User: My target is a bleomycin resistance family protein from Bacteroidaceae. The site spans strands bearing hydrophobic side chains and a glutamate, an acidic helix and nearby loops. The binder is an antibody Fv.

Target: MTYQNLTPNLMVADVAKTIEYYEKVLGFETIMSVPCDEKLVFAIVQSNNIMLMFQDEQSLKAEYPQLAECDYKAGLTLYIHVDNILSLYEQLKNQARIVKELHTTFYGSQDFVIEDCNNYILTFSQDK

Starting design: VH: EVKLQQSGAELARPGTSVKLSCKASGYTLTSLDMQWIKQRPGQGLEWIGAVNAYTGHARFSQKFKGKATLTADKSSSTAYMQLSSLSSEDSAVYFCARYEFFDITRLKYSWGYWGQGTSVTVSA VL: DIVMTQSQKFMSTSIGDRVSITCKASQNINNYLAWYQQKPGQSPKLLIYSATNRHTGVPDRFIGSESGTDFTLTISNMQSEDLADYFCQQLLYQDKAFGAGTKLELK

The predicted pose of the binder on its target:
Amino acid sequence: MTYQNLTPNLMVADVAKTIEYYEKVLGFETIMSVPCDEKLVFAIVQSNNIMLMFQDEQSLKAEYPQLAECDYKAGLTLYIHVDNILSLYEQLKNQARIVKELHTTFYGSQDFVIEDCNNYILTFSQDK
Amino acid sequence: EVKLQQSGAELARPGTSVKLSCKASGYTLTSLDMQWIKQRPGQGLEWIGAVNAYTGHARFSQKFKGKATLTADKSSSTAYMQLSSLSSEDSAVYFCARYEFFDITRLKYSWGYWGQGTSVTVSA
Amino acid sequence: DIVMTQSQKFMSTSIGDRVSITCKASQNINNYLAWYQQKPGQSPKLLIYSATNRHTGVPDRFIGSESGTDFTLTISNMQSEDLADYFCQQLLYQDKAFGAGTKLELK
Repeated sequence: MTYQNLTPNLMVADVAKTIEYYEKVLGFETIMSVPCDEKLVFAIVQSNNIMLMFQDEQSLKAEYPQLAECDYKAGLTLYIHVDNILSLYEQLKNQARIVKELHTTFYGSQDFVIEDCNNYILTFSQDK
Repeated sequence: EVKLQQSGAELARPGTSVKLSCKASGYTLTSLDMQWIKQRPGQGLEWIGAVNAYTGHARFSQKFKGKATLTADKSSSTAYMQLSSLSSEDSAVYFCARYEFFDITRLKYSWGYWGQGTSVTVSA
Repeated sequence: DIVMTQSQKFMSTSIGDRVSITCKASQNINNYLAWYQQKPGQSPKLLIYSATNRHTGVPDRFIGSESGTDFTLTISNMQSEDLADYFCQQLLYQDKAFGAGTKLELK
């Protein structure tokens, strides 16, 4: 048995606003979305080999009742390796909520941290 | 059944603009993005860009930034492409296409839905 | 940007032959590769998705395979209706690059 792939499915309050943020601020492409009635309940975004899923809170809690009492900031963070982190930081510092400024870690990587539009924590990192 | 119906052939003069349309019909769980592709006579396929009909956000290949403008009207399920400052190099067939998903959990997808193409001829 | 290379622009073949059309990606695209068939005056038709999977209605003689960044479309018993242009496309990276195409002709 070999694990083939992992794609996070994040609970969000508003799928349409979330994909708009990931497209305009983070440069992702929305490759799939699922409407229900007049709002989006699910979407998949992609940037190269990185894929994320977003699902409407009500839809996800109906699918997994075990999540009924969960806040969508439930202790998950995302750690994202990037190239050219200086360029990314310059792009994002005026467009995103910076939680930790660009800094060098004790093992030599350059990191910075944002909160996305749903208060999910994203750490961007480039190895030395 | 998803169908993509494109607007009719265009004959235009150099330096002018044309606006092409692609209307989607039918139920689908595929992406809302409408893709646009150029094919010059006897040549290959070039991706121009895409527009998300729900958000209105457009993306372009580098070659077509400034040449093409992509918009969408979600109430009519129609995407539009405007080509500006036409030259003979813009004479081509233009296709619209959309994603088809074959397995959402394993992320198996490709462009399974194509319009019939719109011929644009730019002549003096 | 990613380059998809179809090294043979033309291939000559005979009815009943086994034909292999190749496509090479300039970097790893996993299995995010599609094959399209296009006949004159028509739009492209999806044949193979995810490198190896036949689209609905595509005959069993069309076989997609992959090895690293090398991709192959094989037609195991070529028929007259298979004479067409064939294009590969990568769908992992945002530029959605196509190969230049391979035209299949009768000898």

How should I read your answers?

Advisor: Every effect rests on a computed assessment of a predicted interface, so neither structures nor outcomes are measured. H: and L: mark the binder's heavy and light chains, each numbered sequentially; unprefixed residues are the target's.

User: Should I prioritize H: threonine 30 to isoleucine with L: glutamine 94 to asparagine? The threonine grazes Met32 and Ser33; the glutamine grazes Gly27, Glu29 and Asn48.

Advisor: Yes, predicted binding rises, making this the running best. H:Ile30 forms a backbone hydrogen bond with Ser33, while L:Asn94 lies against Ser47 and hydrogen-bonds with Asn48. The shorter amide may fit that loop better, though either change could be responsible.

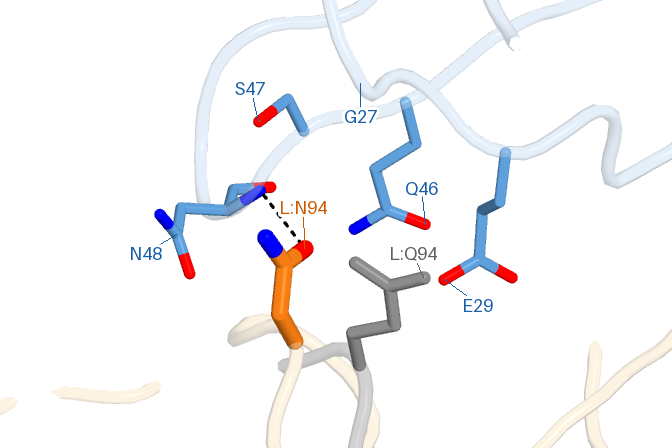
L: glutamine 94 to asparagine near Ser47 and Asn48, with the old side chain gray, the new orange and the target blue. In every panel, a dashed line is a polar contact in that particular model; only those that persist from model to model count as bonds in the text.

User: How's binding affected by H: phenylalanine 101 to methionine with L: lysine 96 to alanine? The ring covers Ile31, Met32 and Ile44; the lysine salt-bridges Glu29.

Advisor: Very negatively, in the prediction. No reliable complex emerges, perhaps because an aromatic contact and a charge pair go together.

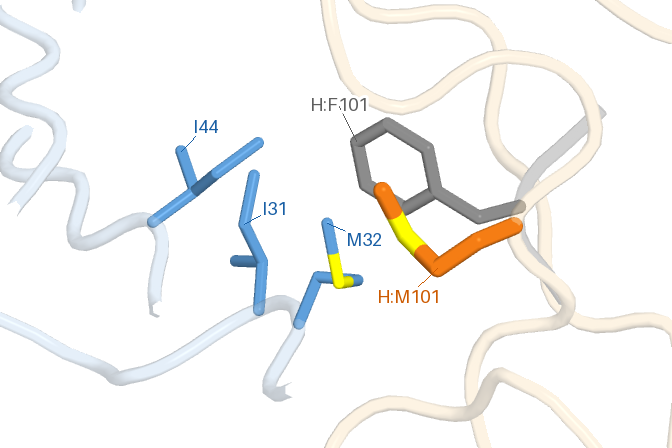
H: phenylalanine 101 to methionine, overlaid on the earlier pose beside Ile31, Met32 and Ile44.

User: H:Thr55 touches Ile19 and Glu20 and hydrogen-bonds to Glu23; the L:Leu91 backbone bonds to Gln46. Is binding more or less avid with H: threonine 55 to leucine and L: leucine 91 to histidine?

Advisor: Far less avid, as modelled. H:Leu55 still meets the helix but has no hydroxyl for Glu23, and L:His91 loses the Gln46 bond. Either polar loss could be costly.

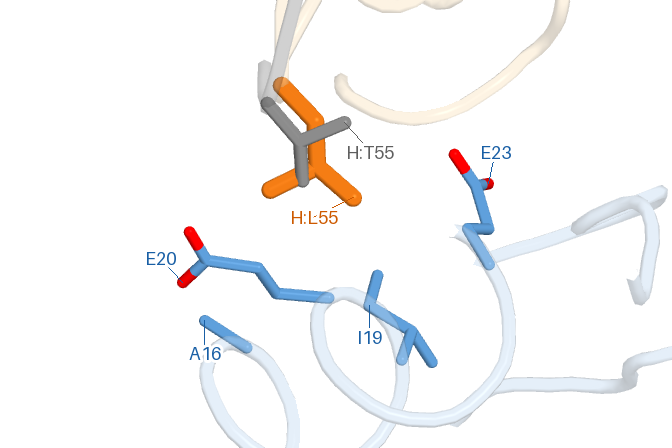
H: threonine 55 to leucine beside Ile19, Glu20 and Glu23.

User: Predict the outcome of H: tyrosine 27 to serine with H: leucine 107 to glycine. The tyrosine brushes Pro35; the leucine rests on Met51.

Advisor: Complex formation is predicted to be strongly disfavoured. H:Ser27 makes no lasting contact, H:Gly107 hardly reaches Met51, and L:Tyr32 also leaves Met51. Uncovering that methionine and loosening the binder's loop may both hurt.

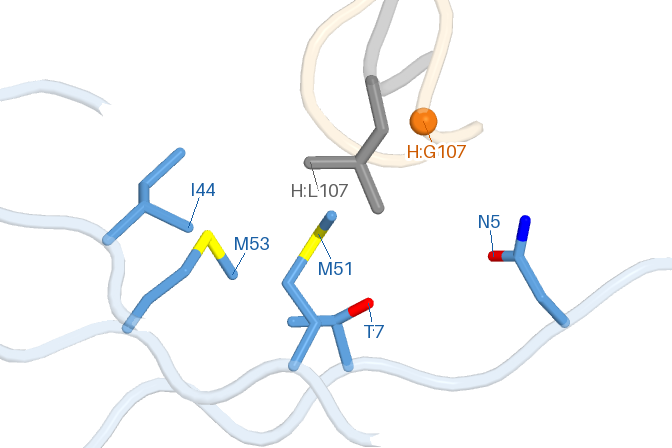
H: leucine 107 to glycine near Ile44 and Met51.

User: H:Asp33 sits near Glu23 and Glu29, H:Tyr54 touches Leu40, and H:Tyr109 covers Ile31 and Met51 while bonding to Gln46. True or false: combining H: aspartate 33 to asparagine, H: tyrosine 54 to arginine and H: tyrosine 109 to phenylalanine would outperform the running best.

Advisor: True, by prediction, and all three carry forward. H:Asn33 hydrogen-bonds to Glu29 and the Thr30 backbone, while H:Arg54 and H:Phe109 keep the hydrophobic contacts. Relief of repulsion between acids is a plausible reason, though this round doesn't isolate it.

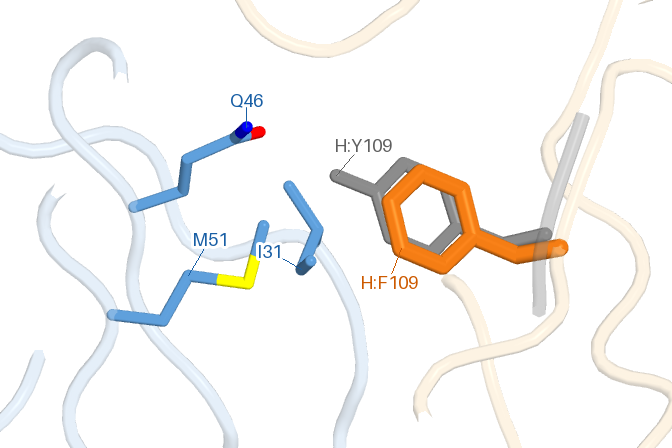
H: tyrosine 109 to phenylalanine beside Ile31, Gln46 and Met51.

User: If built, would H: asparagine 52 to methionine with L: tyrosine 93 to methionine beat the running best? The asparagine hydrogen-bonds to Glu23; the tyrosine leans on Asn48.

Advisor: Probably not; they're predicted to be even, so neither change is kept. H:Met52 lies against Glu23 and Thr30, perhaps offsetting the lost bond, and L:Met93 still meets Asn48.

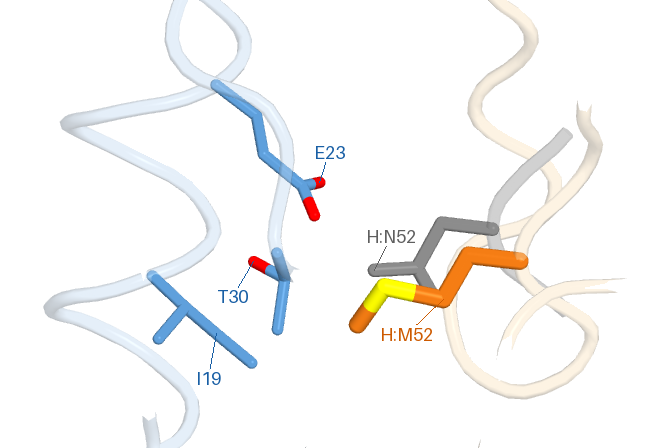
H: asparagine 52 to methionine near Glu23 and Thr30.

User: H:Leu29 skims Ser33 through Pro35, L:Leu92 touches Asn49 and bonds through its backbone to Gln46, and L:Asn94 holds Ser47 and Asn48. Should I prioritize H: leucine 29 to isoleucine, L: leucine 92 to glutamate and L: asparagine 94 to isoleucine together?

Advisor: No, predicted binding falls sharply, and the binder can't be placed reliably. Losing the amide or adding an acid near an acidic site might explain it.

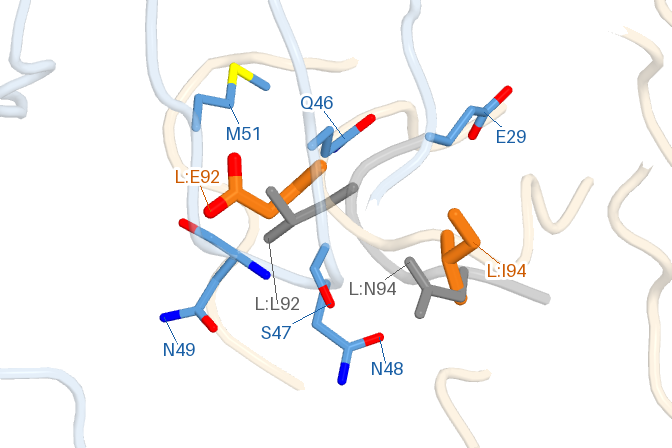
L: leucine 92 to glutamate and L: asparagine 94 to isoleucine near Gln46, Asn48 and Asn49.

User: How's binding affected if H: leucine 29 to isoleucine comes instead with H: asparagine 52 to serine? The originals brush Pro35 and bond to Glu23, respectively.

Advisor: It isn't, really, in the prediction. H:Ile29 settles against Pro35, while H:Ser52 scarcely reaches Glu23. That tolerance points toward the light chain changes for the previous round's drop.

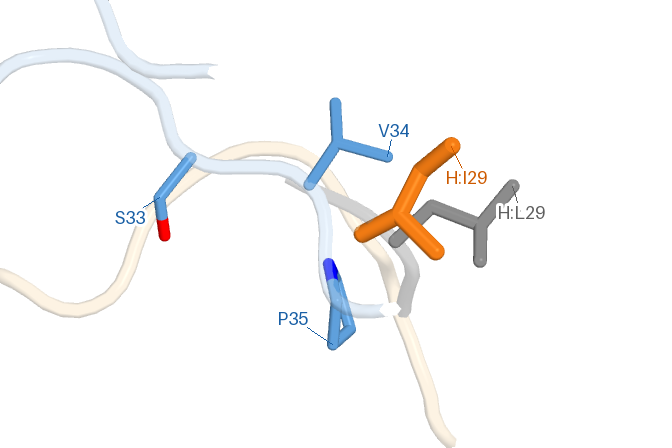
H: leucine 29 to isoleucine beside Ser33, Val34 and Pro35.

User: H:Ile30 contacts Met32 and Ser33, H:Arg54 meets Leu40, and L:Tyr93 meets Asn48. Is binding more or less avid with H: isoleucine 30 to asparagine, H: arginine 54 to valine and L: tyrosine 93 to serine?

Advisor: About equally avid, as computed. All three contacts fade, but H:Tyr99 gains a hydrogen bond to Glu29, which may compensate.

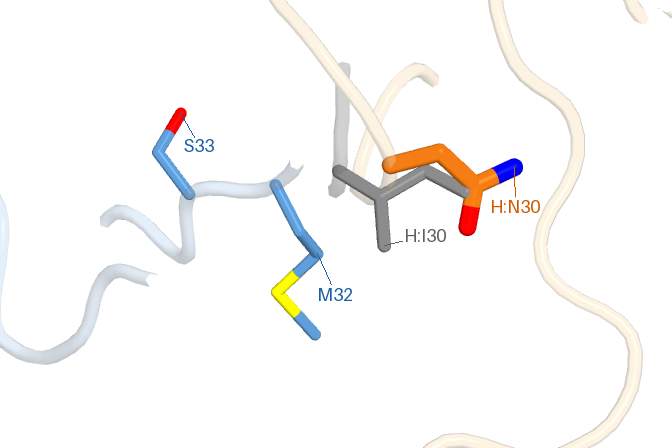
H: isoleucine 30 to asparagine beside Met32 and Ser33.

User: Predict the outcome of H: leucine 32 to phenylalanine with L: asparagine 94 to histidine. The leucine grazes Ser33; the asparagine touches Ser47 and bonds with Asn48.

Advisor: Complex formation is predicted to be disfavoured. H:Phe32 reaches Met32, but L:His94 keeps only its backbone bond to Asn48. The ring probably suits that loop less than the small amide does.

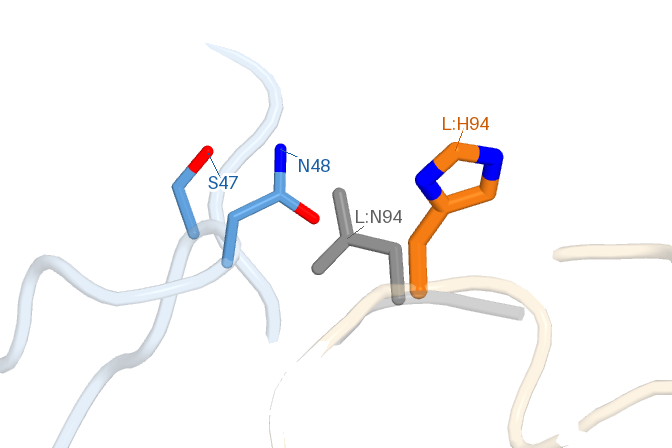
L: asparagine 94 to histidine beside Ser47 and Asn48.

User: H:Ile104 rests on Met32 and Phe42; L:Leu92 contacts Gln46 and Asn49. True or false: H: isoleucine 104 to alanine with L: leucine 92 to threonine would outperform the running best.

Advisor: False, a tie is predicted. L:Thr92 preserves both contacts, plausibly because the Gln46 bond uses its backbone. H:Ala104 loses most of its packing, and the contacts don't explain why that costs so little.

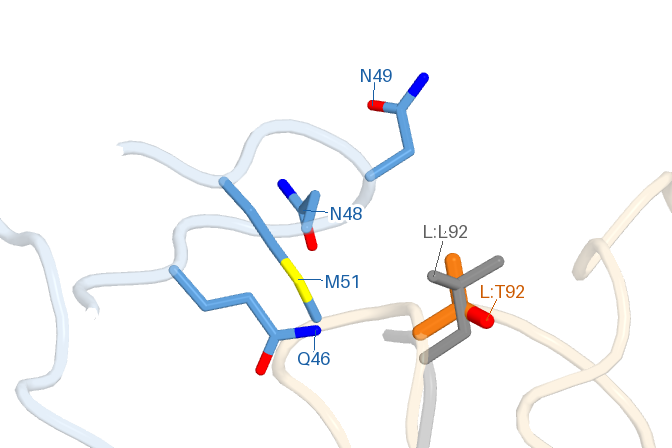
L: leucine 92 to threonine near Gln46 and Asn49.

User: Would H: leucine 29 to phenylalanine with H: phenylalanine 101 to valine beat the running best? The leucine skims Pro35; the existing ring covers Ile31 and Met32.

Advisor: Probably not; they're expected to be even. H:Phe29 has no stable contact, and H:Val101 keeps only Met32. New contacts, including H:Thr28 against Pro35, may make up the difference.

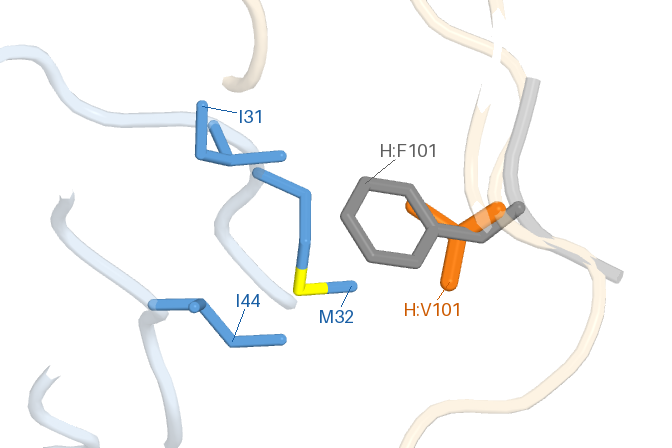
H: phenylalanine 101 to valine near Ile31 and Met32.

User: H:Arg59 salt-bridges Glu29, while L:Tyr93 and L:Asn94 engage Asn48. Should I prioritize H: arginine 59 to proline, L: tyrosine 93 to asparagine and L: asparagine 94 to leucine together?

Advisor: No, predicted binding falls. H:Pro59 loses the target, L:Asn93 only grazes Asn48, and L:Leu94 shifts onto Glu29. The missing salt bridge and loop hydrogen bonds are both likely contributors.

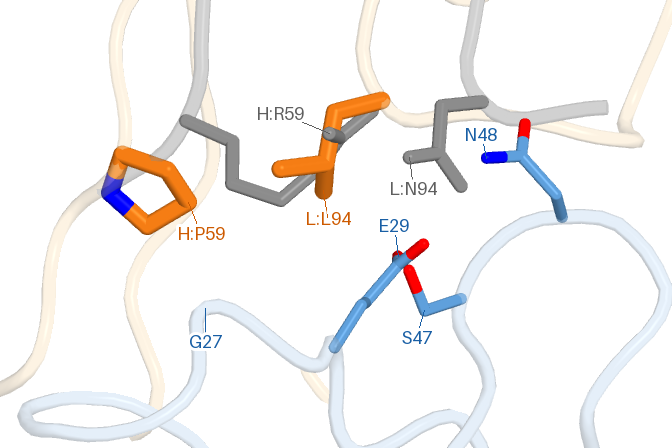
L: asparagine 94 to leucine and H: arginine 59 to proline near Glu29 and Asn48.

User: How's binding affected by H: isoleucine 30 to alanine with H: phenylalanine 101 to leucine? Both originals touch Met32; the isoleucine also bonds to Ser33, and the ring covers Ile31.

Advisor: Negatively, as modelled. H:Ala30 keeps the backbone bond but leaves Met32, and H:Leu101 leaves Ile31. Similar losses were tolerated in separate rounds, so their combination may be what hurts.

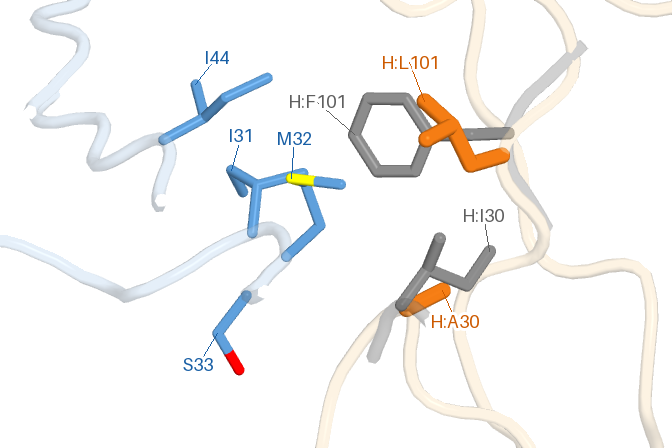
H: isoleucine 30 to alanine and H: phenylalanine 101 to leucine near Ile31, Met32 and Ser33.

User: H:Asn52 bonds to Glu23; H:Phe109 covers Ile31 and Met51. Is binding more or less avid with H: asparagine 52 to arginine and H: phenylalanine 109 to leucine?

Advisor: Far less avid, by prediction, with no dependable structure to inspect. Methionine and serine were tolerated in place of H:Asn52, so I suspect either the lost ring or arginine's greater bulk.

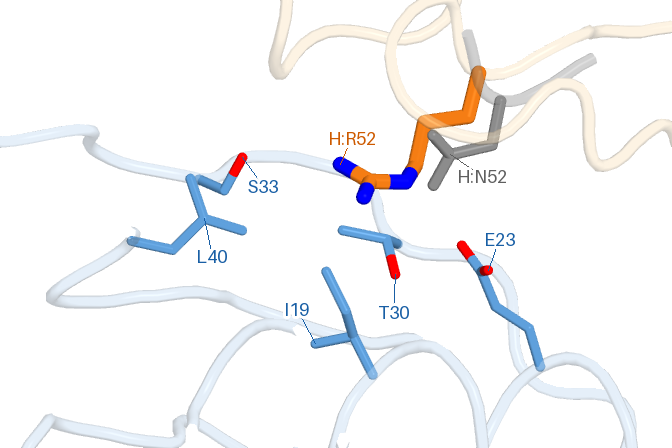
H: asparagine 52 to arginine near Ile19, Glu23 and Thr30.

User: Predict the outcome of H: phenylalanine 109 to arginine with L: leucine 92 to phenylalanine. The existing ring spans Ile31 and Met51; the leucine meets Gln46 and Asn49.

Advisor: Complex formation is predicted to be strongly disfavoured, and the binder's placement is uncertain. Burying a charge on hydrophobic residues is probably costly, though L:Phe92 could also crowd the interface.

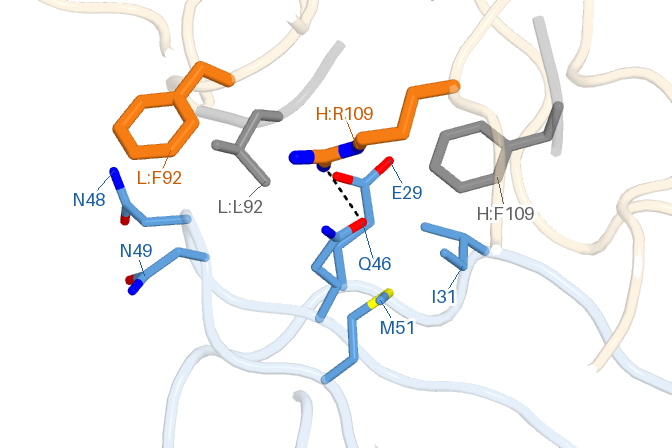
L: leucine 92 to phenylalanine and H: phenylalanine 109 to arginine near Ile31, Gln46 and Met51.

User: Would H: arginine 54 to leucine with L: tyrosine 93 to histidine beat the running best? The originals lie against Leu40 and Asn48, respectively.

Advisor: Most likely, yes; predicted binding improves, and both are kept. H:Leu54 stays on Leu40, L:His93 only brushes Asn48, and the H:Thr55 backbone gains a bond to Lys24. Leucine may suit its nonpolar neighbour better, but neither change is isolated.

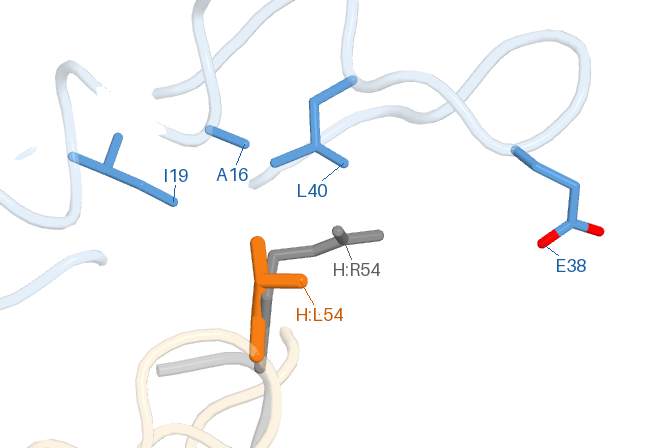
H: arginine 54 to leucine near Ala16, Ile19 and Leu40.

User: Which design is best overall?

Advisor: That one, predicted to bind far better than the start. It carries H:Ile30, H:Asn33, H:Leu54, H:Phe109, L:His93 and L:Asn94.

Final design: VH: EVKLQQSGAELARPGTSVKLSCKASGYTLISLNMQWIKQRPGQGLEWIGAVNALTGHARFSQKFKGKATLTADKSSSTAYMQLSSLSSEDSAVYFCARYEFFDITRLKFSWGYWGQGTSVTVSA VL: DIVMTQSQKFMSTSIGDRVSITCKASQNINNYLAWYQQKPGQSPKLLIYSATNRHTGVPDRFIGSESGTDFTLTISNMQSEDLADYFCQQLLHNDKAFGAGTKLELK

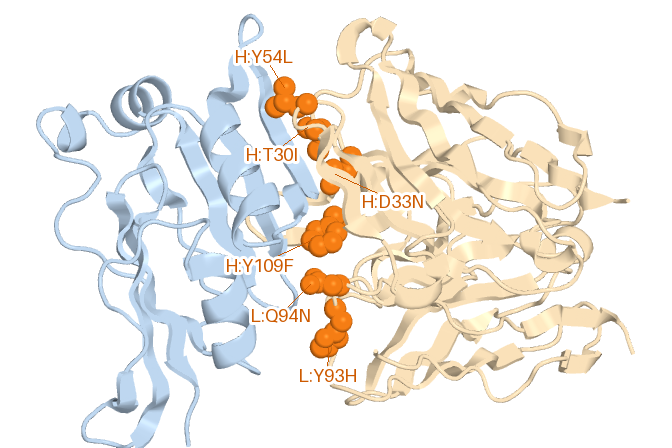
The final complex, with the target pale blue, the binder pale orange and changed side chains as orange spheres.

User: What does this target want from a binder?

Advisor: The predictions favor hydrophobic cover over Ile31, Met32, Ile44 and Met51, supplied by H:Phe101, H:Leu107 and H:Phe109 with help from H:Ile30, plus H:Leu54 against Leu40. Around Glu29, they favor positive partners, H:Arg59 and L:Lys96, and neutral H:Asn33. Small hydrogen-bonding side chains complete the interface: H:Thr55 for Glu23 and L:Asn94 for Ser47 and Asn48. Positions H:29, H:52, H:104 and L:93 appear more forgiving.

Because changes came in groups, these assignments are inferences. Still, the predictions argue against placing acids near the target's glutamates, removing the salt bridges, thinning several hydrophobic contacts together, giving up the ring at H:109 or replacing L:Asn94.